# YdhG-like domain nanobody: mutation notes

The target is a YdhG-like domain-containing protein from bacteria; the sequence used may be only one domain of it. The binder is a nanobody, a single antibody domain that grips mainly through three loops, CDR1 to CDR3. Every structure and every verdict below is inferred from a structure prediction model's own view of the interface, and nothing has been measured.

Target sequence: MAERRKTCTVPTTTRAARFRPGKDEQAPKSSTIDDYIASFPEDVQVILKKVRKSIRKVLPKAEEKIKYGMPALMLDERHAVYFAAWKRHIGLYPIYRSDDPIEEALEPYRDAKDTIKFPLNAPIPYALIERIVAHVAKRR

Starting nanobody, the first current lead: QVQLQESGGGLVQPGGSLRLSCAASGSTFSSYYFGWYRQPPGKQREWVATIFPSGGTIYADSVKGRFAISRDNAKNTVYLQMNDLKPEDTAVYYCNAWSDGAESWGQGTQVTVSS

Predicted complex (target, then binder):
């Protein structure tokens, strides 16, 4: 496993402390997936944009937000596909084990904690990401 | 559902430290993602840190390098070590737990950083 203790660079809500009275900004600004991605080096940004696009291709109507400090594409009010960049990999969460044939394709990328991780030093299998998302959406 | 109770808040001077605890009751502690949020006076609740079941951690930029989230699966407890505290860290701090669509919140603990 790549460095688990390395913190992701995550866009924060610290901008939310700025207000501009007399305009339509009454609440603090929220972080967006765009802001999250922009906080990484350009090569990681390219990868994260493609991951996001792969998920959205399967879930074109999913609400996008930052939840628990990471990008989320919502399946419903309580379930989502989450992704995050780490020092040496991209993680998808939560991808529970199942009896579905997809599990054979997932084995090279499995982590013991219901995580799929894709090393940044190897090609990212965007088509597999699409299959994962379709599988997760169907099982819900 | 997991039930959460925070403790360890209080009044502290700038530059001081506090450790918050979040005791979890109920089963399945080790499978949960835990987080800390805070609500500053007159502001919306904001995310502070997350700890994964794997032990991985992520932090808001405003606390990175000063705060450390940790978990003790044997004691069913999550911690937030807060160092180099600043007046802007003043807030009610909430523990949060989530797994597979289930989400629980504690009732919060007040942290006040006053010069």
């Amino acid at each position: 496993m790549a460095e688990r203790r390395k913190t992701c660079t995550v866009p924060t809500t610290t901008r939310a402390a700025r207000f501009r009275p007399g305009k339509d900004e009454q609440a603090p600004k929220s972080s967006t997936i765009d802001d999250y991605i922009a906080s990484f080096p350009e090569d990681v940004q390219v990868i994260l944009k493609k991951v996001r696009k792969s998920i959205r291709k399967v879930l074109p109507k999913a609400e996008e937000k930052i939840k628990y400090g990471m990008p989320a594409l919502m399946l419903d009010e309580r379930h989502a596909v989450y992704f995050a960049a780490w020092k040496r990999h991209i993680g998808l969460y939560p991808i529970y084990r199942s009896d579905d044939p997809i599990e054979e394709a997932l084995e090279p990328y499995r982590d013991a904690k219901d995580t799929i991780k894709f090393p940044l030093n190897a090609p990212i299998p965007y088509a597999l990401i699409e299959r994962i998302v379709a599988h997760v959406a169907k099982r819900r | 559902q997991v039930q959460l109770q925070e403790s360890g808040g209080g009044l502290v001077q700038p530059g001081g430290s506090l450790r918050l605890s979040c005791a979890a009751s109920g089963s399945t502690f080790s499978s949960y993602y835990f987080g800390w949020y805070r609500q500053p006076p007159g502001k919306q609740r904001e995310w502070v840190a997350t700890i994964f079941p794997s032990g991985g951690t992520i932090y808001a930029d405003s606390v990175k390098g000063r705060f450390a989230i940790s978990r003790d699966n044997a004691k069913n407890t999550v911690y937030l070590q807060m160092n180099d505290l600043k007046p802007e860290d003043t807030a009610v701090y909430y523990c949060n737990a989530w797994s597979d669509g289930a989400e629980s919140w504690g009732q919060g603990t007040q942290v006040t950083v006053s010069s």

Residues are numbered sequentially along each chain, not by an antibody scheme.

## The site

The starting nanobody sits on a largely aromatic face of the target. Tyr68 and Gly69 lie in a loop, Met70, Tyr82 and Tyr93 on strands, and Trp86 and Tyr96 in loops. Arg78 and His79 add basic character at one edge.

On the binder, framework Trp47 covers Tyr68 and Gly69. In CDR2, Phe52 and Ile58 supply greasy surface around Trp86, while Thr50 makes a hydrogen bond. CDR3 brings Trp98, Asp100 and Glu103.

## T50N

Thr50, in CDR2, hydrogen-bonds through its side chain to the backbone of target Tyr68. The mutation swaps it for Asn, which is slightly larger and also polar.

Assuming the binder acquires T50N, the complex with the target is predicted to be less stable, so the current lead stays. Asn50 keeps the hydrogen bond and also packs against Tyr68. The pose shifts: binder Tyr33 gains contact with Pro94, and Ile58 loses Gly69. These mixed changes don't clearly explain the result.

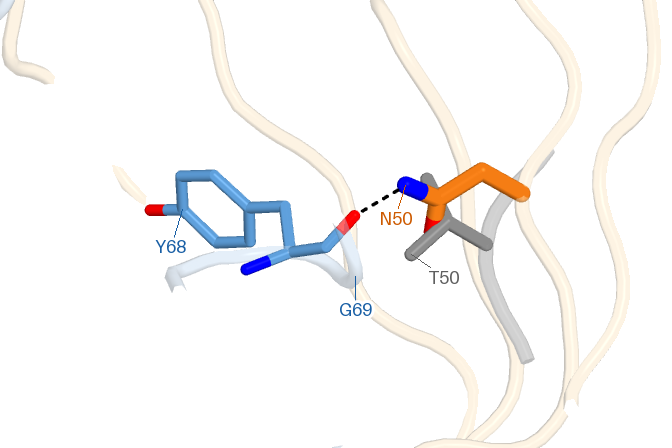
T50N beside target residues Tyr68 and Gly69, with the old side chain in gray, the new one in orange and the target in blue. Each close-up shows one of several predicted models, with close polar atoms joined by dashes; the text counts only contacts that most of the models share.

## F52N, S54E and D100L

Phe52, in CDR2, packs against target Met70, Trp86 and Tyr93. Ser54, in the same loop, has no steady contact, and Asp100 in CDR3 rests on Tyr96. This candidate makes all three Asn, Glu and Leu.

Against the current lead, the triple variant is predicted to lose on affinity by a wide margin, and it is dropped. The model can't place it reliably, so there are no new contacts to read. Replacing aromatic Phe52 with small, polar Asn may contribute, but the three changes can't be separated.

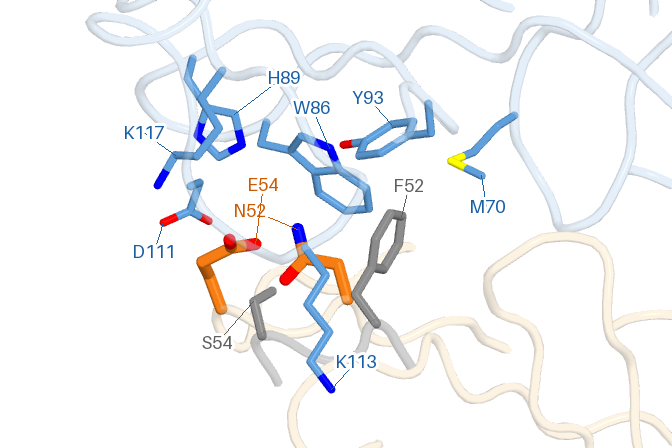
F52N and S54E near target residues Met70, Trp86, His89, Tyr93, Asp111, Lys113 and Lys117.

## I58L, G101L and E103Q

Ile58, in CDR2, packs against target Cys8, Gly69 and Trp86. In CDR3, Gly101 only grazes Arg78 and His79, and Glu103 hydrogen-bonds to Tyr68. The candidate carries Leu, Leu and Gln.

Placed in the current lead, the three mutations are expected to shift binding strongly in the unfavorable direction, and the lead is kept. The pose is too uncertain to compare contacts. Gln103 gives up a negative charge and Leu101 adds bulk, but neither can be singled out.

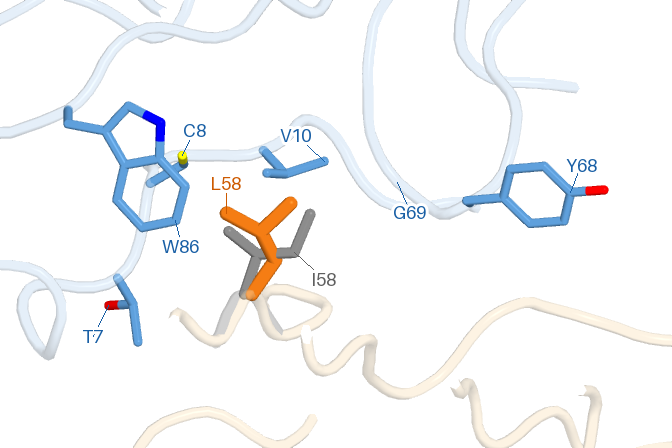
I58L, laid onto the earlier design's pose, with target residues Thr7, Cys8, Val10, Tyr68, Gly69 and Trp86.

## W98Y

Trp98, in CDR3, lies over target Tyr68, Met70 and Tyr82. Tyr keeps an aromatic ring but is smaller.

Of the two, the better predicted binder is the current lead, which remains in place. Tyr98 still packs on Tyr68 and Tyr82 but no longer on Met70. The pose shifts, and Thr50 now packs on Tyr68. The contacts alone don't settle why this candidate falls behind.

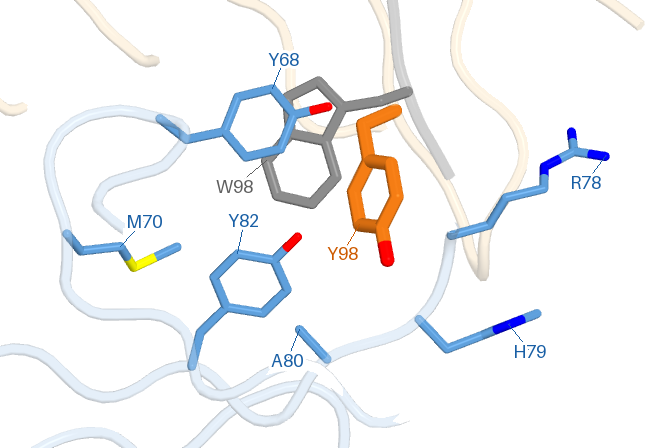
W98Y with target residues Tyr68, Met70, Arg78, His79, Ala80 and Tyr82.

## I58N

This candidate changes only Ile58, the CDR2 residue against target Cys8, Gly69 and Trp86, to Asn.

The I58N variant looks like a far worse binder than the current lead in the model's estimate, so it goes no further. No trustworthy pose emerges. A likely reason is that short, polar Asn can't replace the greasy surface Ile offers Trp86.

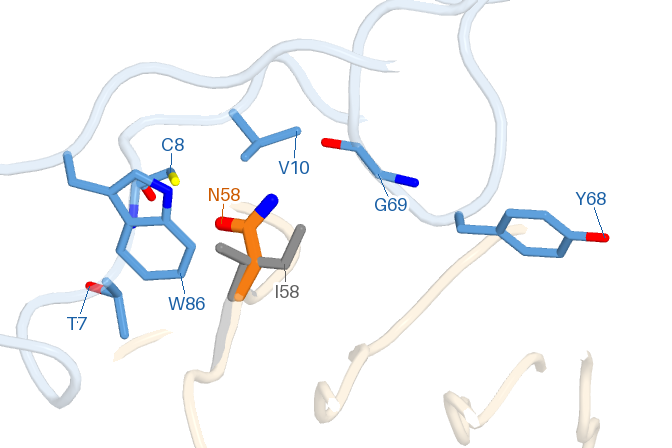
I58N, laid onto the earlier design's pose, with target residues Thr7, Cys8, Val10, Tyr68, Gly69 and Trp86.

## T28N, Y33P and D100V

Two of these positions are in CDR1: Thr28, without a steady contact, and Tyr33, which lightly touches target Tyr93 and Pro94. The third, Asp100 in CDR3, packs against Tyr96. They become Asn, Pro and Val.

Honestly, the triple mutant looks like a large step backward by prediction, and the lead is unchanged. Its contacts can't be read with confidence. Pro33 removes an aromatic ring and Val100 removes a charge, yet the blame can't be divided.

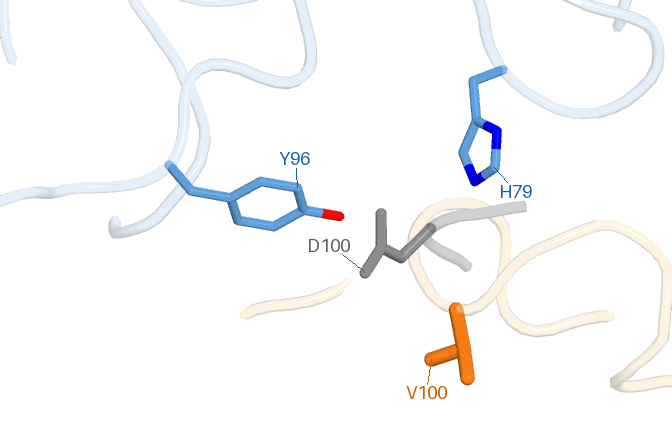
D100V with target residues His79 and Tyr96.

## G101E

Gly101, in CDR3, has no side chain and makes only slight contact with target Arg78 and His79. Glu brings both size and a negative charge.

Assuming the binder acquires G101E, the complex is predicted to be much less stable, and the lead holds. The model finds no dependable pose. An acid near Arg78 might have seemed attractive on charge alone, so the likelier problem is bulk where Gly had none.

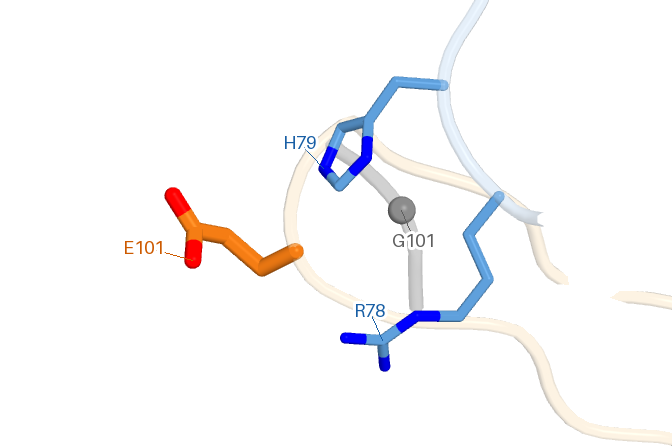
G101E, laid onto the earlier design's pose, with target residues Arg78 and His79.

## Y33L, G56I and I58M

Tyr33 in CDR1 brushes target Tyr93 and Pro94. In CDR2, Gly56 barely reaches Trp86, while Ile58 packs on Cys8, Gly69 and Trp86. The new residues are Leu, Ile and Met.

Against the current lead, this variant is predicted to lose on affinity heavily, and it is set aside. The interface is not confidently modelled. All three new side chains are greasy, so hydrophobicity alone is evidently not enough, but the result doesn't show which change does the harm.

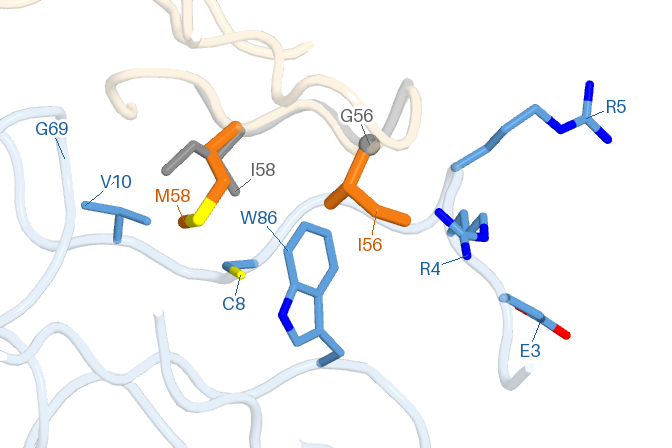
G56I and I58M, laid onto the earlier design's pose, with target residues Glu3, Arg4, Arg5, Cys8, Val10, Gly69 and Trp86.

## S99A, G101A and E103D

All three positions are in CDR3. Ser99 lightly touches target Tyr96, Gly101 does the same with Arg78 and His79, and Glu103 hydrogen-bonds to Tyr68. The replacements are Ala, Ala and Asp.

Placed in the current lead, they are expected to shift binding far in the unfavorable direction, and the lead stands. No clear pose is available. Asp keeps the charge of Glu103 on a shorter side chain, which may cost reach, though the other two mutations could matter as much.

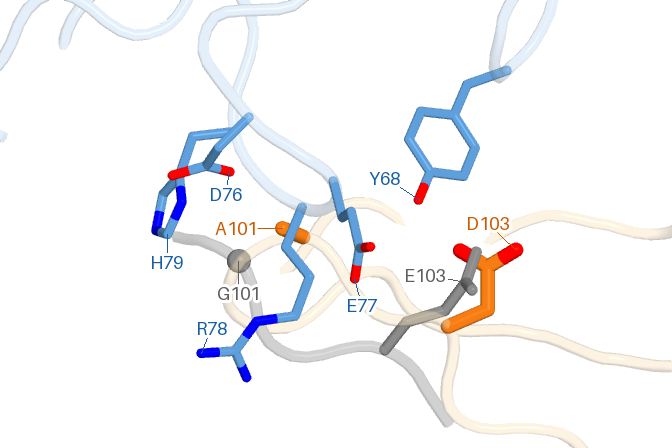
G101A and E103D, laid onto the earlier design's pose, with target residues Tyr68, Asp76, Glu77, Arg78 and His79.

## D100S

Asp100, in CDR3, packs against target Tyr96. Ser is smaller and uncharged.

Of the two, the current lead is the better predicted binder, and it is retained. Ser100 still packs on Tyr96 and adds a hydrogen bond to it from its own backbone, in a shifted pose. The listed contacts therefore don't explain the loss; the missing negative charge is one possibility.

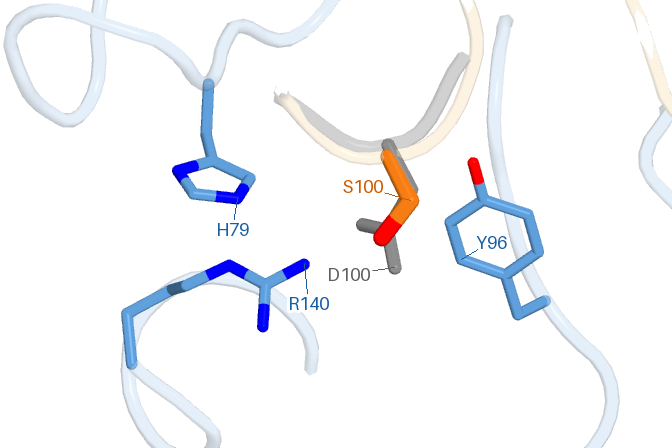
D100S with target residues His79, Tyr96 and Arg140.

## S99F

Ser99, next door in CDR3, barely meets target Tyr96. Phe is much larger and aromatic.

The S99F variant looks like a better binder than the current lead, by prediction, and becomes the new lead. Phe99 now packs firmly on Tyr96 as the pose shifts. Aromatic surface meeting aromatic surface is the probable gain.

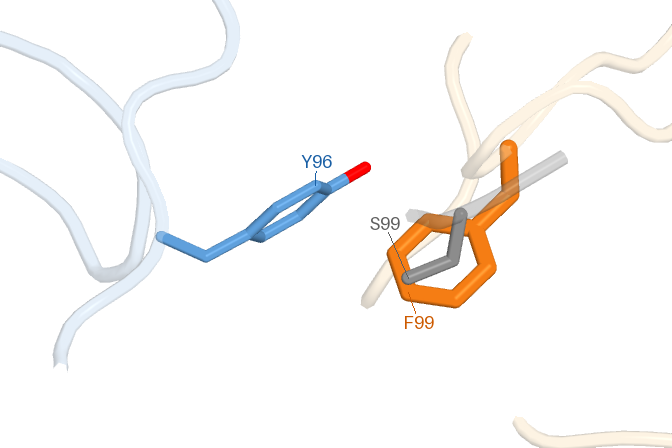
S99F with target residue Tyr96.

## G56A

Gly56, in CDR2, makes only faint contact with target Trp86. Ala adds a single methyl group.

Honestly, the G56A mutant looks like an improvement in the model, and it replaces the lead. Ala56 packs on Trp86, again with some shift in pose. The small greasy addition probably helps cover that large ring.

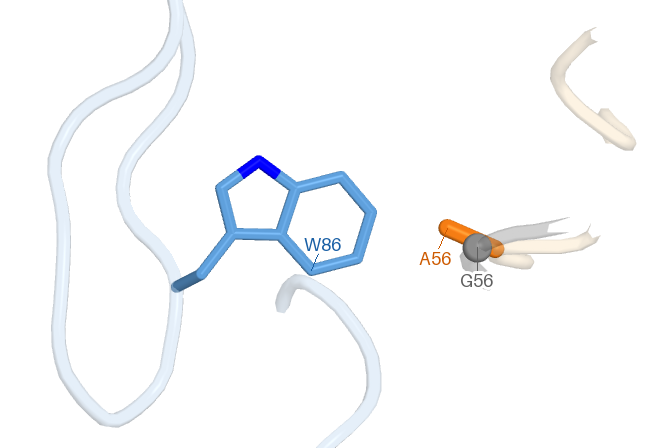
G56A with target residue Trp86.

## T57V, I58K and W98M

In the current lead, CDR2 residue Thr57 grazes target Trp86, and neighboring Ile58 packs on Gly69 and Trp86. Trp98, in CDR3, covers Tyr68, Met70 and Tyr82. The candidate has Val, Lys and Met.

Assuming the binder acquires all three, the complex is predicted to be more stable, and this becomes the lead. Lys58 hydrogen-bonds to the backbone of Ala85 and still packs on Trp86. Val57 touches Trp86 no more than before, and Met98 keeps Tyr68 and Tyr82 but not Met70. The pose shifts, and binder Tyr37, Thr50 and Asn96 all gain contacts with Tyr68. Lys58 probably helps by pairing a long greasy chain with a polar end, but the credit belongs to the set.

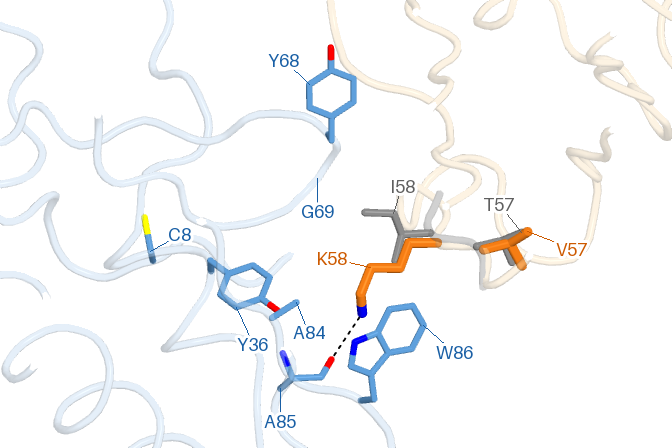
T57V and I58K with target residues Cys8, Tyr36, Tyr68, Gly69, Ala84, Ala85 and Trp86.

## Y33K, D100E and E103D

In the new lead, CDR1 residue Tyr33 packs on and hydrogen-bonds to target Asp114. In CDR3, Asp100 packs on Tyr96 and makes backbone hydrogen bonds to His79 and Tyr96. Glu103 forms a salt bridge with Lys67 and a hydrogen bond to Tyr68. They change to Lys, Glu and Asp.

Against the current lead, the variant is predicted to lose on affinity by a large margin, and the lead survives. Its pose is unreliable. Both acidic positions keep their charge, so altered side-chain length may matter, as may losing the ring of Tyr33.

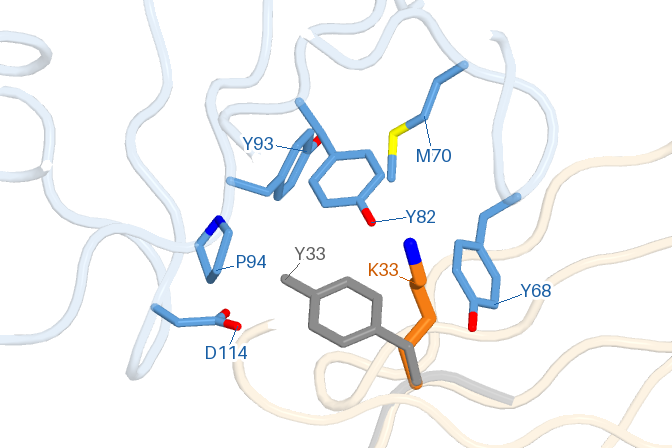
Y33K, laid onto the earlier design's pose, with target residues Tyr68, Met70, Tyr82, Tyr93, Pro94 and Asp114.

## S31T, F52E and V57P

Ser31 in CDR1 only skims target Lys113. In CDR2, Phe52 packs on Met70, Trp86 and Tyr93, and Val57 lightly touches Trp86. Thr, Glu and Pro take their places.

Placed in the current lead, these mutations are expected to shift binding sharply in the unfavorable direction, so none is adopted. The model offers no firm contacts. A charged Glu suits a greasy, aromatic pocket poorly, which may be part of the cause.

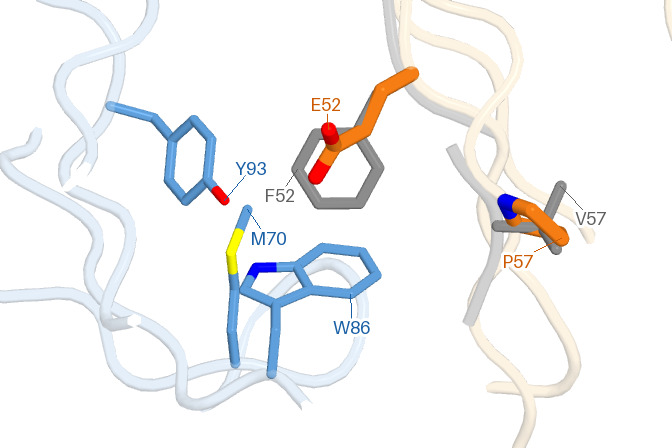
F52E and V57P, laid onto the earlier design's pose, with target residues Met70, Trp86 and Tyr93.

## Y33K, M98V and F99L

Tyr33 in CDR1 packs on and hydrogen-bonds to target Asp114. In CDR3, Met98 packs on Tyr68 and Tyr82, and Phe99 on Tyr96. The candidate has Lys, Val and Leu.

Of the two, the better predicted binder is the current lead, by a wide margin. The variant's placement is too doubtful to interpret. It loses two aromatic rings and shortens Met98, a plausible joint cost.

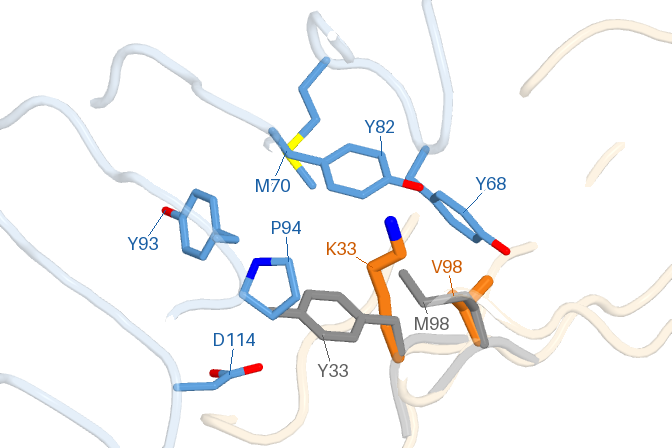
Y33K and M98V, laid onto the earlier design's pose, with target residues Tyr68, Met70, Tyr82, Tyr93, Pro94 and Asp114.

## The overall best

The best design carries G56A, T57V, I58K, W98M and S99F, and is predicted to bind far better than the starting nanobody.

Final nanobody: QVQLQESGGGLVQPGGSLRLSCAASGSTFSSYYFGWYRQPPGKQREWVATIFPSGAVKYADSVKGRFAISRDNAKNTVYLQMNDLKPEDTAVYYCNAMFDGAESWGQGTQVTVSS

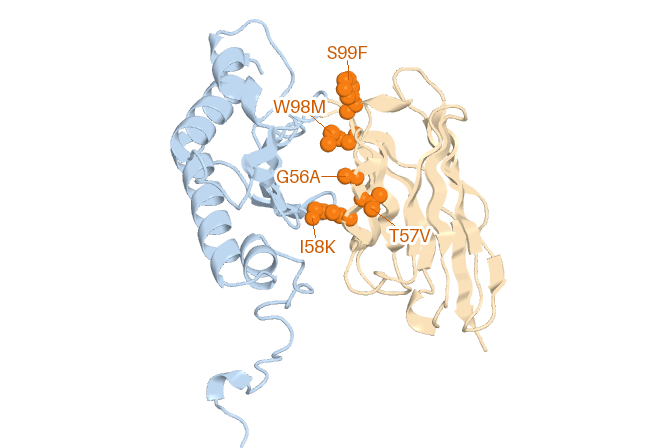
The whole final complex, with the target in pale blue, the binder in pale orange and the side chains that differ from the start as orange spheres.

## What this target wants from a binder

The predictions favor a binder that covers the target's aromatic patches and places polar groups at a few chosen points. Around Trp86, they favor aromatic Phe at 52, small Ala at 56, and Lys at 58, where a long chain can both pack and hydrogen-bond. Asn at 58 fares badly on its own. Leu and Met there appear only in failed combinations, so their own effects remain open.

Over Tyr96, Phe at 99 is the clearest single gain in CDR3. At 98, Met works within its set while Tyr alone does worse than Trp, so the preference there is less certain. Asp at 100 is favored over Ser, and Gly at 101 over Glu, which suggests leaving that spot without bulk.

Around Tyr68, Thr at 50 is favored over Asn, and Glu at 103 also reaches Lys67. Tyr at 33 meets Asp114. Every change tried at 33 or 103 came within a losing group, so keeping both is the cautious choice rather than a proven need.